Changes to a nanobody against a phage co-chaperonin, one step at a time

The target is a co-chaperonin from an unclassified member of the Caudoviricetes, the tailed phages.

Target sequence: MKRIIPLNDIMIVRLIENEAVSQGGIVLTSKSVEKSIRGEVMIANTLSFDRNGERRDPLVQAGDIVVMQSGSVGTDVSDAPDDERWIAVPEDCVYYIVKEV

Starting nanobody, numbered straight through from its first residue: QVQLQESGGGLVQAGGSLRLSCAASGSIFSNSRIGWYRQAPGKQRELVAAILIRGYLLYANSVKGRFTISRDNAANTVYLQMNSLKPEDTAVYYCNVIYIPDYYSYENYWGQGTQVTVSS

Structure prediction before any mutation:
Amino acid sequence: MKRIIPLNDIMIVRLIENEAVSQGGIVLTSKSVEKSIRGEVMIANTLSFDRNGERRDPLVQAGDIVVMQSGSVGTDVSDAPDDERWIAVPEDCVYYIVKEV
Amino acid sequence: QVQLQESGGGLVQAGGSLRLSCAASGSIFSNSRIGWYRQAPGKQRELVAAILIRGYLLYANSVKGRFTISRDNAANTVYLQMNSLKPEDTAVYYCNVIYIPDYYSYENYWGQGTQVTVSS
């Protein structure tokens, strides 16, 4: 068992990667292929703030799929399981949550 | 202690099918990401298919449309149906469970692996 407790509005997200991993993690072809970065929330944030800086209940739950800004987001989590890439990411770097109803 | 046991691997001709099974010795499939990984000689282990914590299905692009992951919660078993097999699918296939028993903890379980060999 390993315990990871995110601070502030940080969540722990497992990156969802397709076949790009086979060529060093990120594949850019001769034509630019931009993917939104998707992740599975492993550990949800327990604090959130609205645009006025007032606390609100977090909308993210463990197991949710989040869509994040392409490019540089978050910090790699070295305490993740082997063969997994988890990142610590602030809620502000998350654009939206995909939920099935 | 939870243990994972794979079965169903073997030798098959290209174009054939196999069904892998992974039985868990305990009730760990709720609040878990359940997946199949494979490792070919000289390559890094890669995710093949997964049932995510909230039930979404995820497939590697190389197997999409050919492989189907499913589970039987009553039997504590997850399956990988592999159709239209190709020689490049040859690998050791591993069952993996990442169990989230509470909000801040995870447990990582691996099976011992089962060999799949696809002949041309």

Every structure and every verdict on binding below is computed, not measured.

What happens if the starting nanobody takes four changes at once, L52→A and L58→V in CDR2 with I98→M and S105→Y in CDR3? Together they are predicted to weaken binding, so the start remains the current lead. In it, L52 packs against the target's E40, L58 against I16, and I98 against E84 and W86, while S105 touches M1 and hydrogen-bonds to R3. The model gives no dependable placement for the four replacements, and the loss cannot be pinned on any one of them.

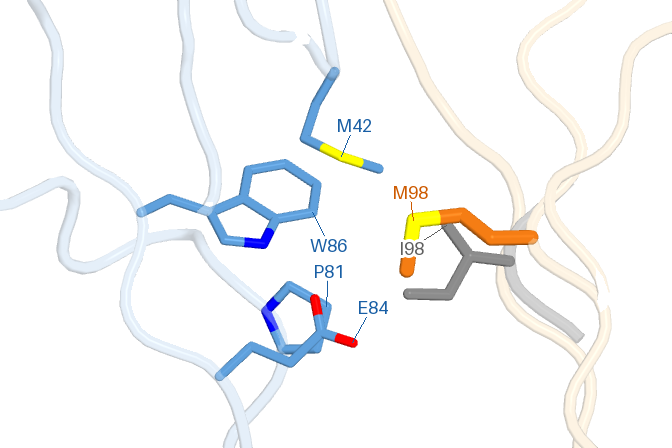
Close-up of I98→M with target residues M42, P81, E84 and W86; the old side chain is gray, the new one orange and the target blue. These views use one predicted model apiece and draw its polar contacts as dashes; the text follows the consensus of the predictions, so the two can differ.

From the same lead, how does the set I34→M in CDR1, R54→N in CDR2, and I100→T and N108→D in CDR3 fare? The calculation disfavors it, and the lead stands. R54 had packed on the target's G63 and formed a salt bridge with D64, and N108 had rested on P81. I100 only grazed M42, and I34 had no steady contact at all. The new side chains are not placed reliably, so the contacts do not say which change costs most.

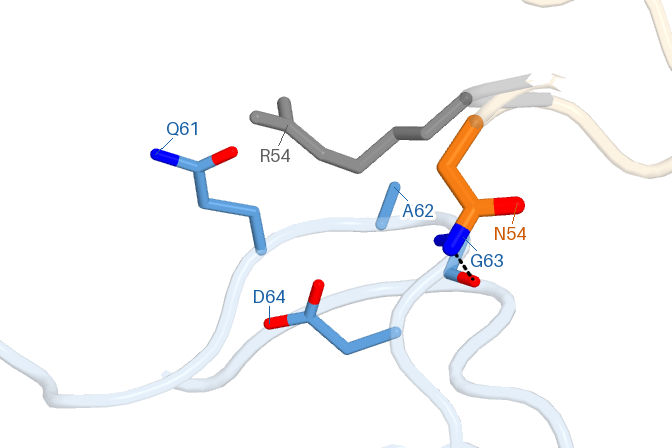
Close-up of R54→N with target residues Q61, A62, G63 and D64.

Now keep R54→N and N108→D, but pair them with I100→R and S105→E: does this set do better than the lead? No, it too is predicted to weaken binding and is set aside. S105 gives up a position where it touched the target's M1 and hydrogen-bonded to R3, and I100 one with only a light touch on M42. Again the model cannot settle the new side chains, and four changes made together leave the cause open.

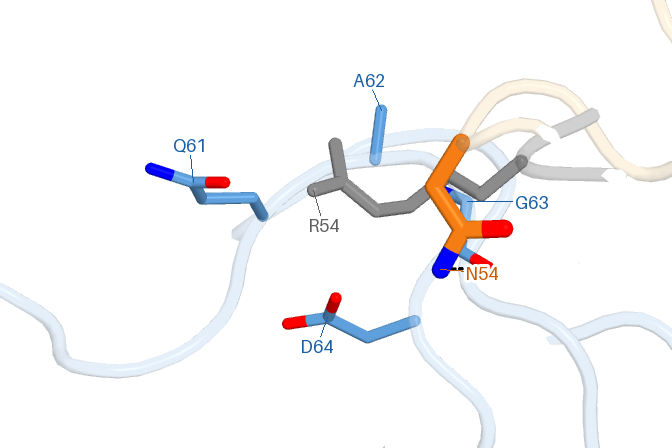
Close-up of R54→N in the second four-change set, with target residues Q61, A62, G63 and D64.

What does R54→N do alone? Predicted binding stays about where it was, so the start is still the current lead. The asparagine loses the arginine's salt bridge with the target's D64, but it still packs on G63 and hydrogen-bonds to that residue's backbone. I98 also picks up a contact with P81. The new hydrogen bond may offset the lost charge pairing. This also suggests that the two previous losses came mainly from the other changes, though which ones remains unknown.

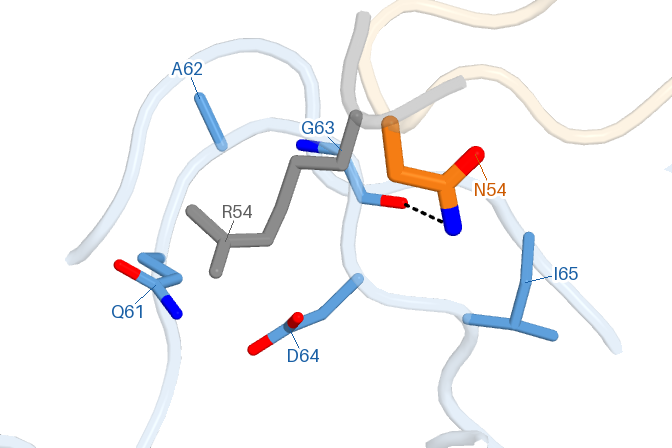
Close-up of R54→N as a single change, with target residues Q61, A62, G63, D64 and I65.

Y106 sits in CDR3; what if it becomes glutamine, Y106→Q? Binding is predicted to weaken, and the change is not kept. The tyrosine packs on the target's K2, I4, A80, P81 and W86, pairs backbone to backbone with K2, and hydrogen-bonds to the backbone of D79. Glutamine's placement is uncertain, but it is polar and has no aromatic ring, which probably suits this largely greasy surface less well.

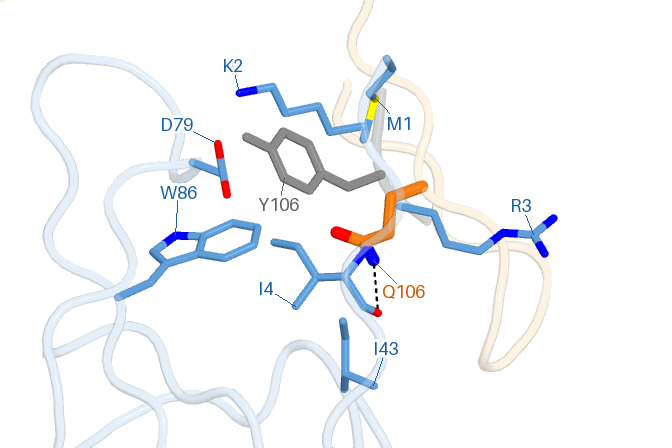
Close-up of Y106→Q with target residues M1, K2, R3, I4, I43, D79 and W86.

And if the same tyrosine is replaced by proline, Y106→P? This is disfavored by the calculation as well, leaving the lead as it was. The contacts at stake are the same: the broad packing from K2 to W86 on the target, the backbone pairing with K2 and the hydrogen bond to D79. No trustworthy position emerges for the proline. Like glutamine it lacks an aromatic ring, and that shared absence is a plausible reason.

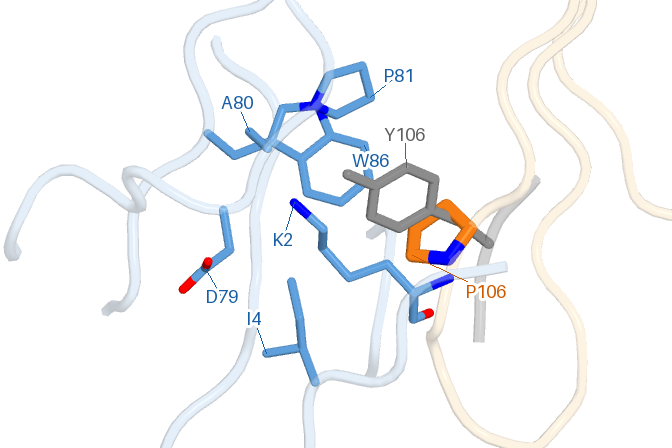
Close-up of Y106→P, the variant laid onto the earlier design's pose, with target residues K2, I4, D79, A80, P81 and W86.

Phenylalanine differs from tyrosine only by a missing hydroxyl; what does Y106→F do? It leaves predicted binding essentially unchanged, and the lead is not replaced. F106 keeps the backbone pairing with the target's K2 and the packing on K2, I4, P81 and W86. It loses the hydrogen bond to the backbone of D79 and the contact with A80, while I98 gains one with P81. The inference is that the ring matters more here than the hydroxyl.

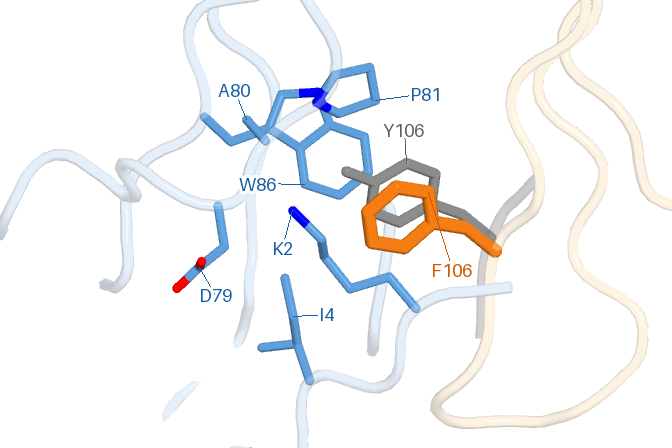
Close-up of Y106→F with target residues K2, I4, D79, A80, P81 and W86.

Back in CDR2, what if R54 keeps its positive charge but changes shape, R54→K? This step is predicted to strengthen binding, and the design with K54 becomes the current lead. The lysine keeps the salt bridge with the target's D64 and the packing on G63, and adds a hydrogen bond to Q61, despite lying near the like-charged K99. Nearby, L58 now reaches E19 and V21, and Y59 pairs backbone to backbone with A20. Holding D64 and Q61 together may be what sets lysine apart from arginine and asparagine.

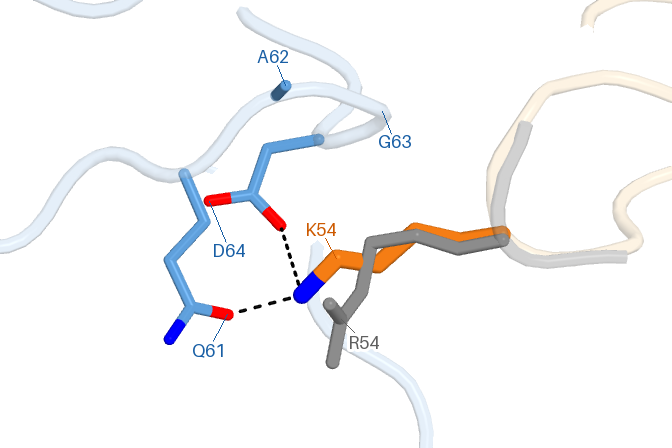
Close-up of R54→K with target residues Q61, A62, G63 and D64.

With K54 in place, what follows from trimming another CDR2 residue, L52→V? The calculation disfavors it, so K54 goes forward without it. L52 packs on the target's E40, and the model does not place the valine with any assurance. Both side chains are greasy and differ modestly in size, so the contacts do not really explain the drop.

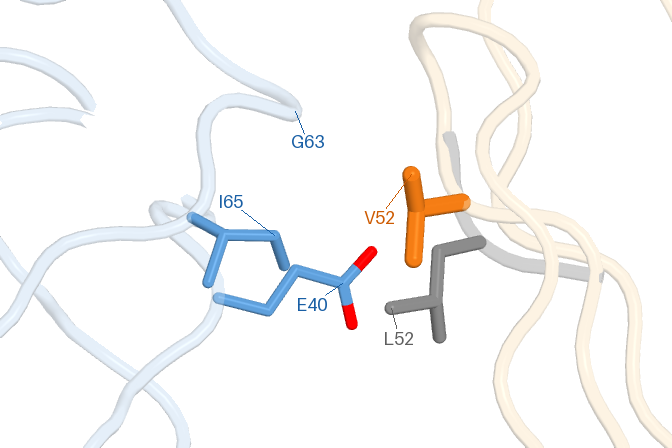
Close-up of L52→V with target residues E40, G63 and I65.

What about a broader set on the K54 design: L52→N and Y56→D in CDR2, D102→E and Y106→L in CDR3? Predicted binding falls sharply, and all four are dropped. Before the step, Y56 packs on the target's I65 and E100 and hydrogen-bonds to the backbone of V98 and E100. D102 forms a salt bridge with R3, L52 packs on E40, and Y106 holds its wide patch around K2 and W86. None of the replacements settles into a reliable position. Losing two aromatic rings at once may contribute, but the set does not separate the effects.

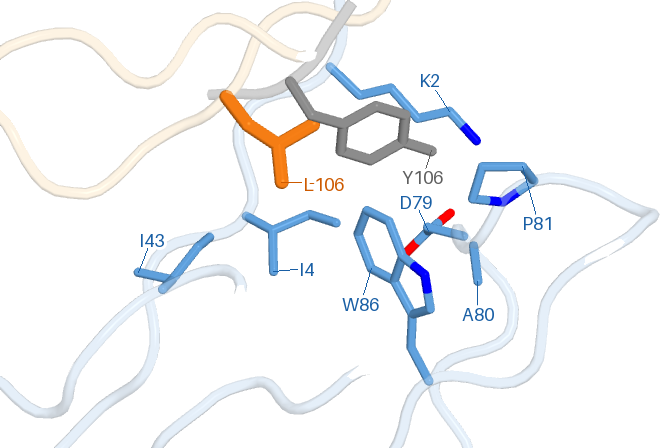
Close-up of Y106→L with target residues K2, I4, I43, D79, A80, P81 and W86.

D102 carries a negative charge opposite the target's R3; does removing it with D102→N matter? Hardly at all: the prediction is about level with the current lead, which stays. Asparagine is neutral, so the salt bridge disappears, and N102 has no steady contact with the target. S105 also loses its hydrogen bond to R3. That so much can go at so little predicted cost suggests these polar links to R3 add little here.

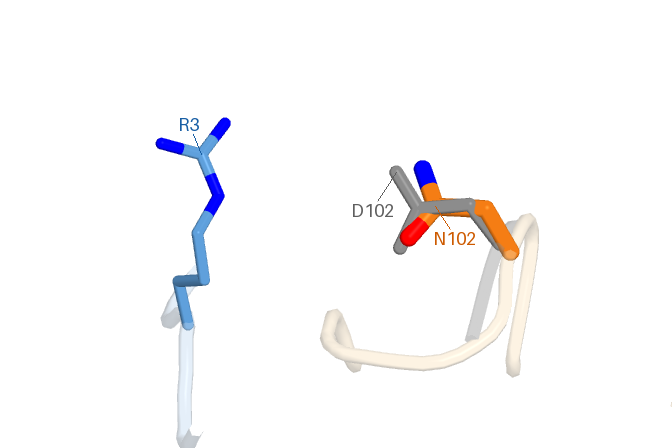
Close-up of D102→N with target residue R3.

Can histidine stand in for the lysine now at position 54, K54→H? It is predicted to weaken binding, and lysine is retained. H54 is far from idle: it packs on the target's G63 and D64, hydrogen-bonds to D64, and makes another hydrogen bond to the backbone of A62. What it lacks are lysine's salt bridge with D64 and hydrogen bond to Q61. Histidine is usually mostly uncharged near neutral pH, so its hold on the acidic D64 is probably weaker.

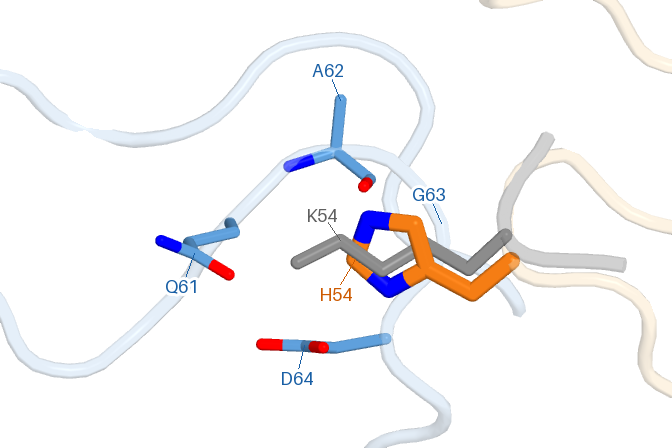
Close-up of K54→H with target residues Q61, A62, G63 and D64.

What does the K54 design make of L58→M and Y59→R in CDR2 together with Y104→S and Y106→F in CDR3? The calculation disfavors the set, and the lead is unchanged. M58 and R59 have no steady contact, where L58 had packed on the target's I16, E19 and V21 and Y59 had paired with A20. S104 keeps the backbone pairing with I4 and gains a hydrogen bond to R3, but it gives up the tyrosine's packing on I5, P6, I43 and T46. F106 keeps most of its predecessor's contacts, much as it did alone. Lost greasy packing at 58 and 104 is a likely reason, though the shares cannot be divided.

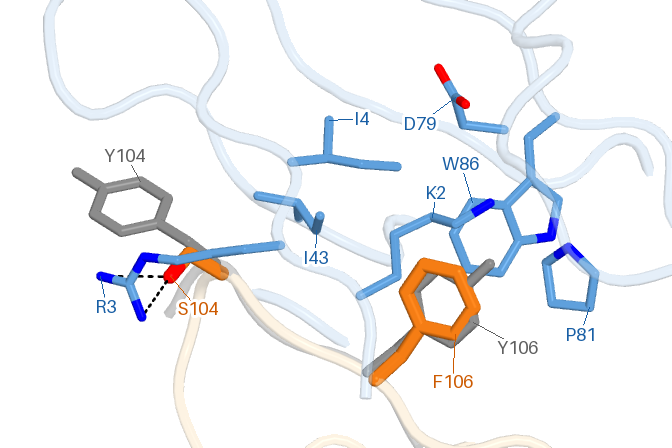
Close-up of Y106→F and Y104→S with target residues K2, R3, I4, I43, D79, P81 and W86.

Methionine is greasy and flexible but not aromatic; how does Y106→M compare? Predicted binding drops by a large margin, and tyrosine stays. The model has no firm position for M106, so what replaces the contacts with the target's K2, I4, D79, A80, P81 and W86 is unknown. Still, the result fits the earlier single changes here: greasiness without a ring does not seem to be enough.

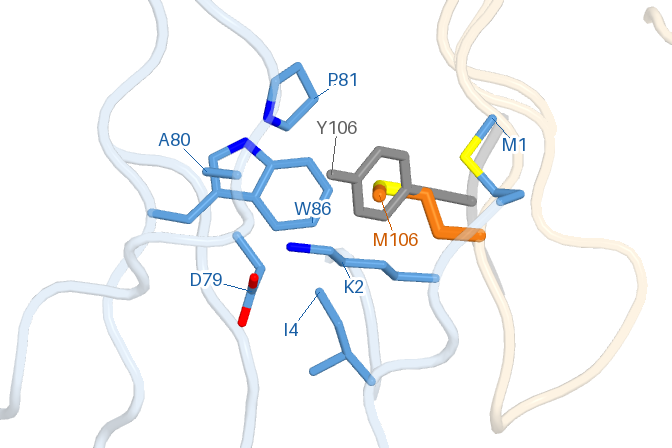
Close-up of Y106→M with target residues M1, K2, I4, D79, A80, P81 and W86.

I100, in the middle of CDR3, only grazes the target's M42; what does the larger I100→F do? It is predicted to strengthen binding by a wide margin, and F100 joins K54 in the current lead. The phenylalanine packs on both M42 and W86. Y106 gives up its contacts with I4 and A80, evidently an acceptable price in the calculation. A large aromatic side chain probably covers this greasy spot better than isoleucine does.

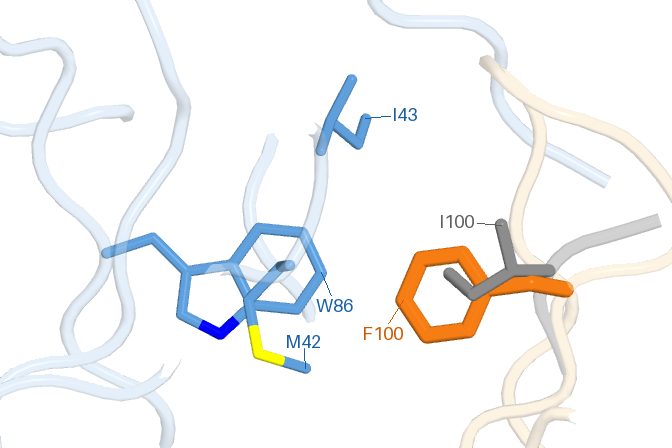
Close-up of I100→F with target residues M42, I43 and W86.

Does an aromatic residue help in CDR2 too, with L57→F? The calculation sees no real difference, so the lead keeps L57. Leucine and phenylalanine make the same listed contact, a backbone-to-backbone pairing with the target's S22. Since the side chain takes no part in that pairing, a near-neutral outcome is unsurprising.

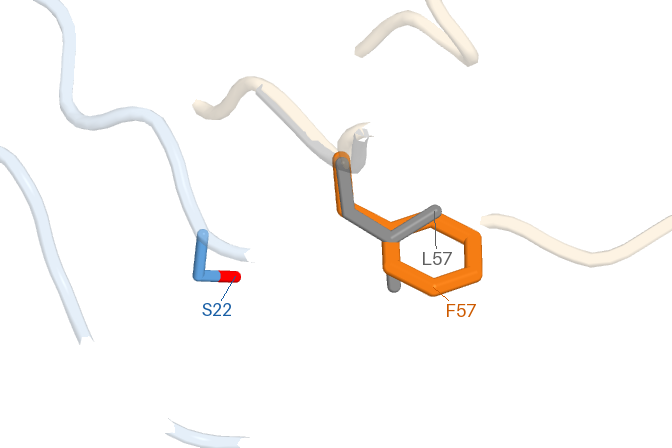
Close-up of L57→F with target residue S22.

Finally, what if the lead takes R33→L in CDR1 with L52→G, I53→L and L58→E in CDR2? The combination is favored by the calculation, a clear gain, and becomes the current lead. R33 had a salt bridge with the target's E84 but sat close to the like-charged R14; L33 packs on R14 instead. E58 forms a salt bridge with R14 and still touches I16, though E19 and V21 are lost. L53 keeps its backbone hydrogen bond to E40 and packs on M42, A62 and G63, while G52 just brushes E40. The backbone pairings of L57 with S22 and Y59 with A20 disappear. Easing the charge clash at R14 may help, but credit belongs to the set.

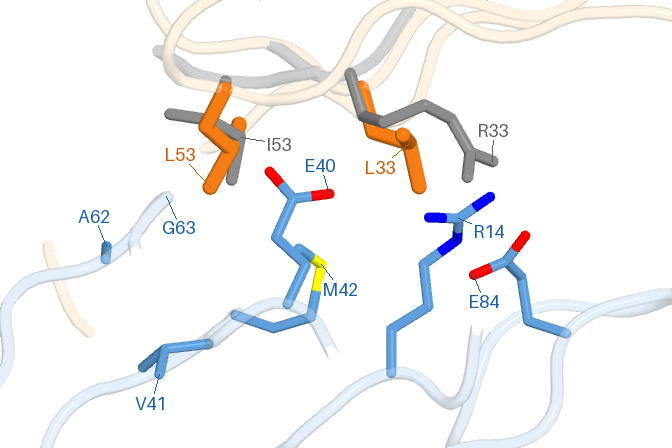
Close-up of I53→L and R33→L with target residues R14, E40, V41, M42, A62, G63 and E84.

This last lead is the best design overall, with predicted binding far stronger than the start's. It carries R33→L, L52→G, I53→L, R54→K, L58→E and I100→F.

Final nanobody: QVQLQESGGGLVQAGGSLRLSCAASGSIFSNSLIGWYRQAPGKQRELVAAIGLKGYLEYANSVKGRFTISRDNAANTVYLQMNSLKPEDTAVYYCNVIYFPDYYSYENYWGQGTQVTVSS

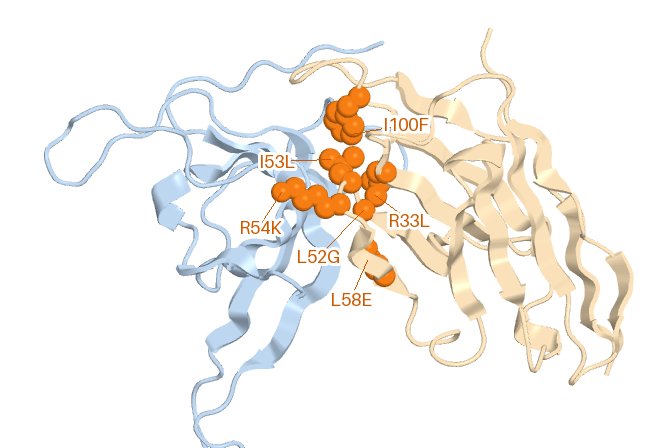
The whole final complex, with the target pale blue, the binder pale orange and the side chains that differ from the start shown as orange spheres.

What, then, does this target want from a binder? The predictions favor aromatic side chains from CDR3 on its greasy surface. Position 100 wants phenylalanine against M42 and W86; threonine and arginine there appeared only in losing sets. Position 106 wants a ring beside K2, P81 and W86. Tyrosine and phenylalanine are about equal, while glutamine, proline and especially methionine are best avoided. Y104, packed among I5, P6, I43 and T46, looks worth keeping, though it was changed only within a group.

At position 54, facing D64 and Q61, lysine is favored over arginine and histidine, and asparagine merely matches arginine. Near R14, a greasy residue at 33 and an acidic one at 58 belong to a favored set, but neither was tested alone. Position 52 is unsettled: valine alone is disfavored, yet glycine sits in the best design. The D102 salt bridge with R3 appears dispensable by itself. The broad lesson is to fill the greasy patches with rings, match charge where the target offers it, and not assume that every polar contact pays.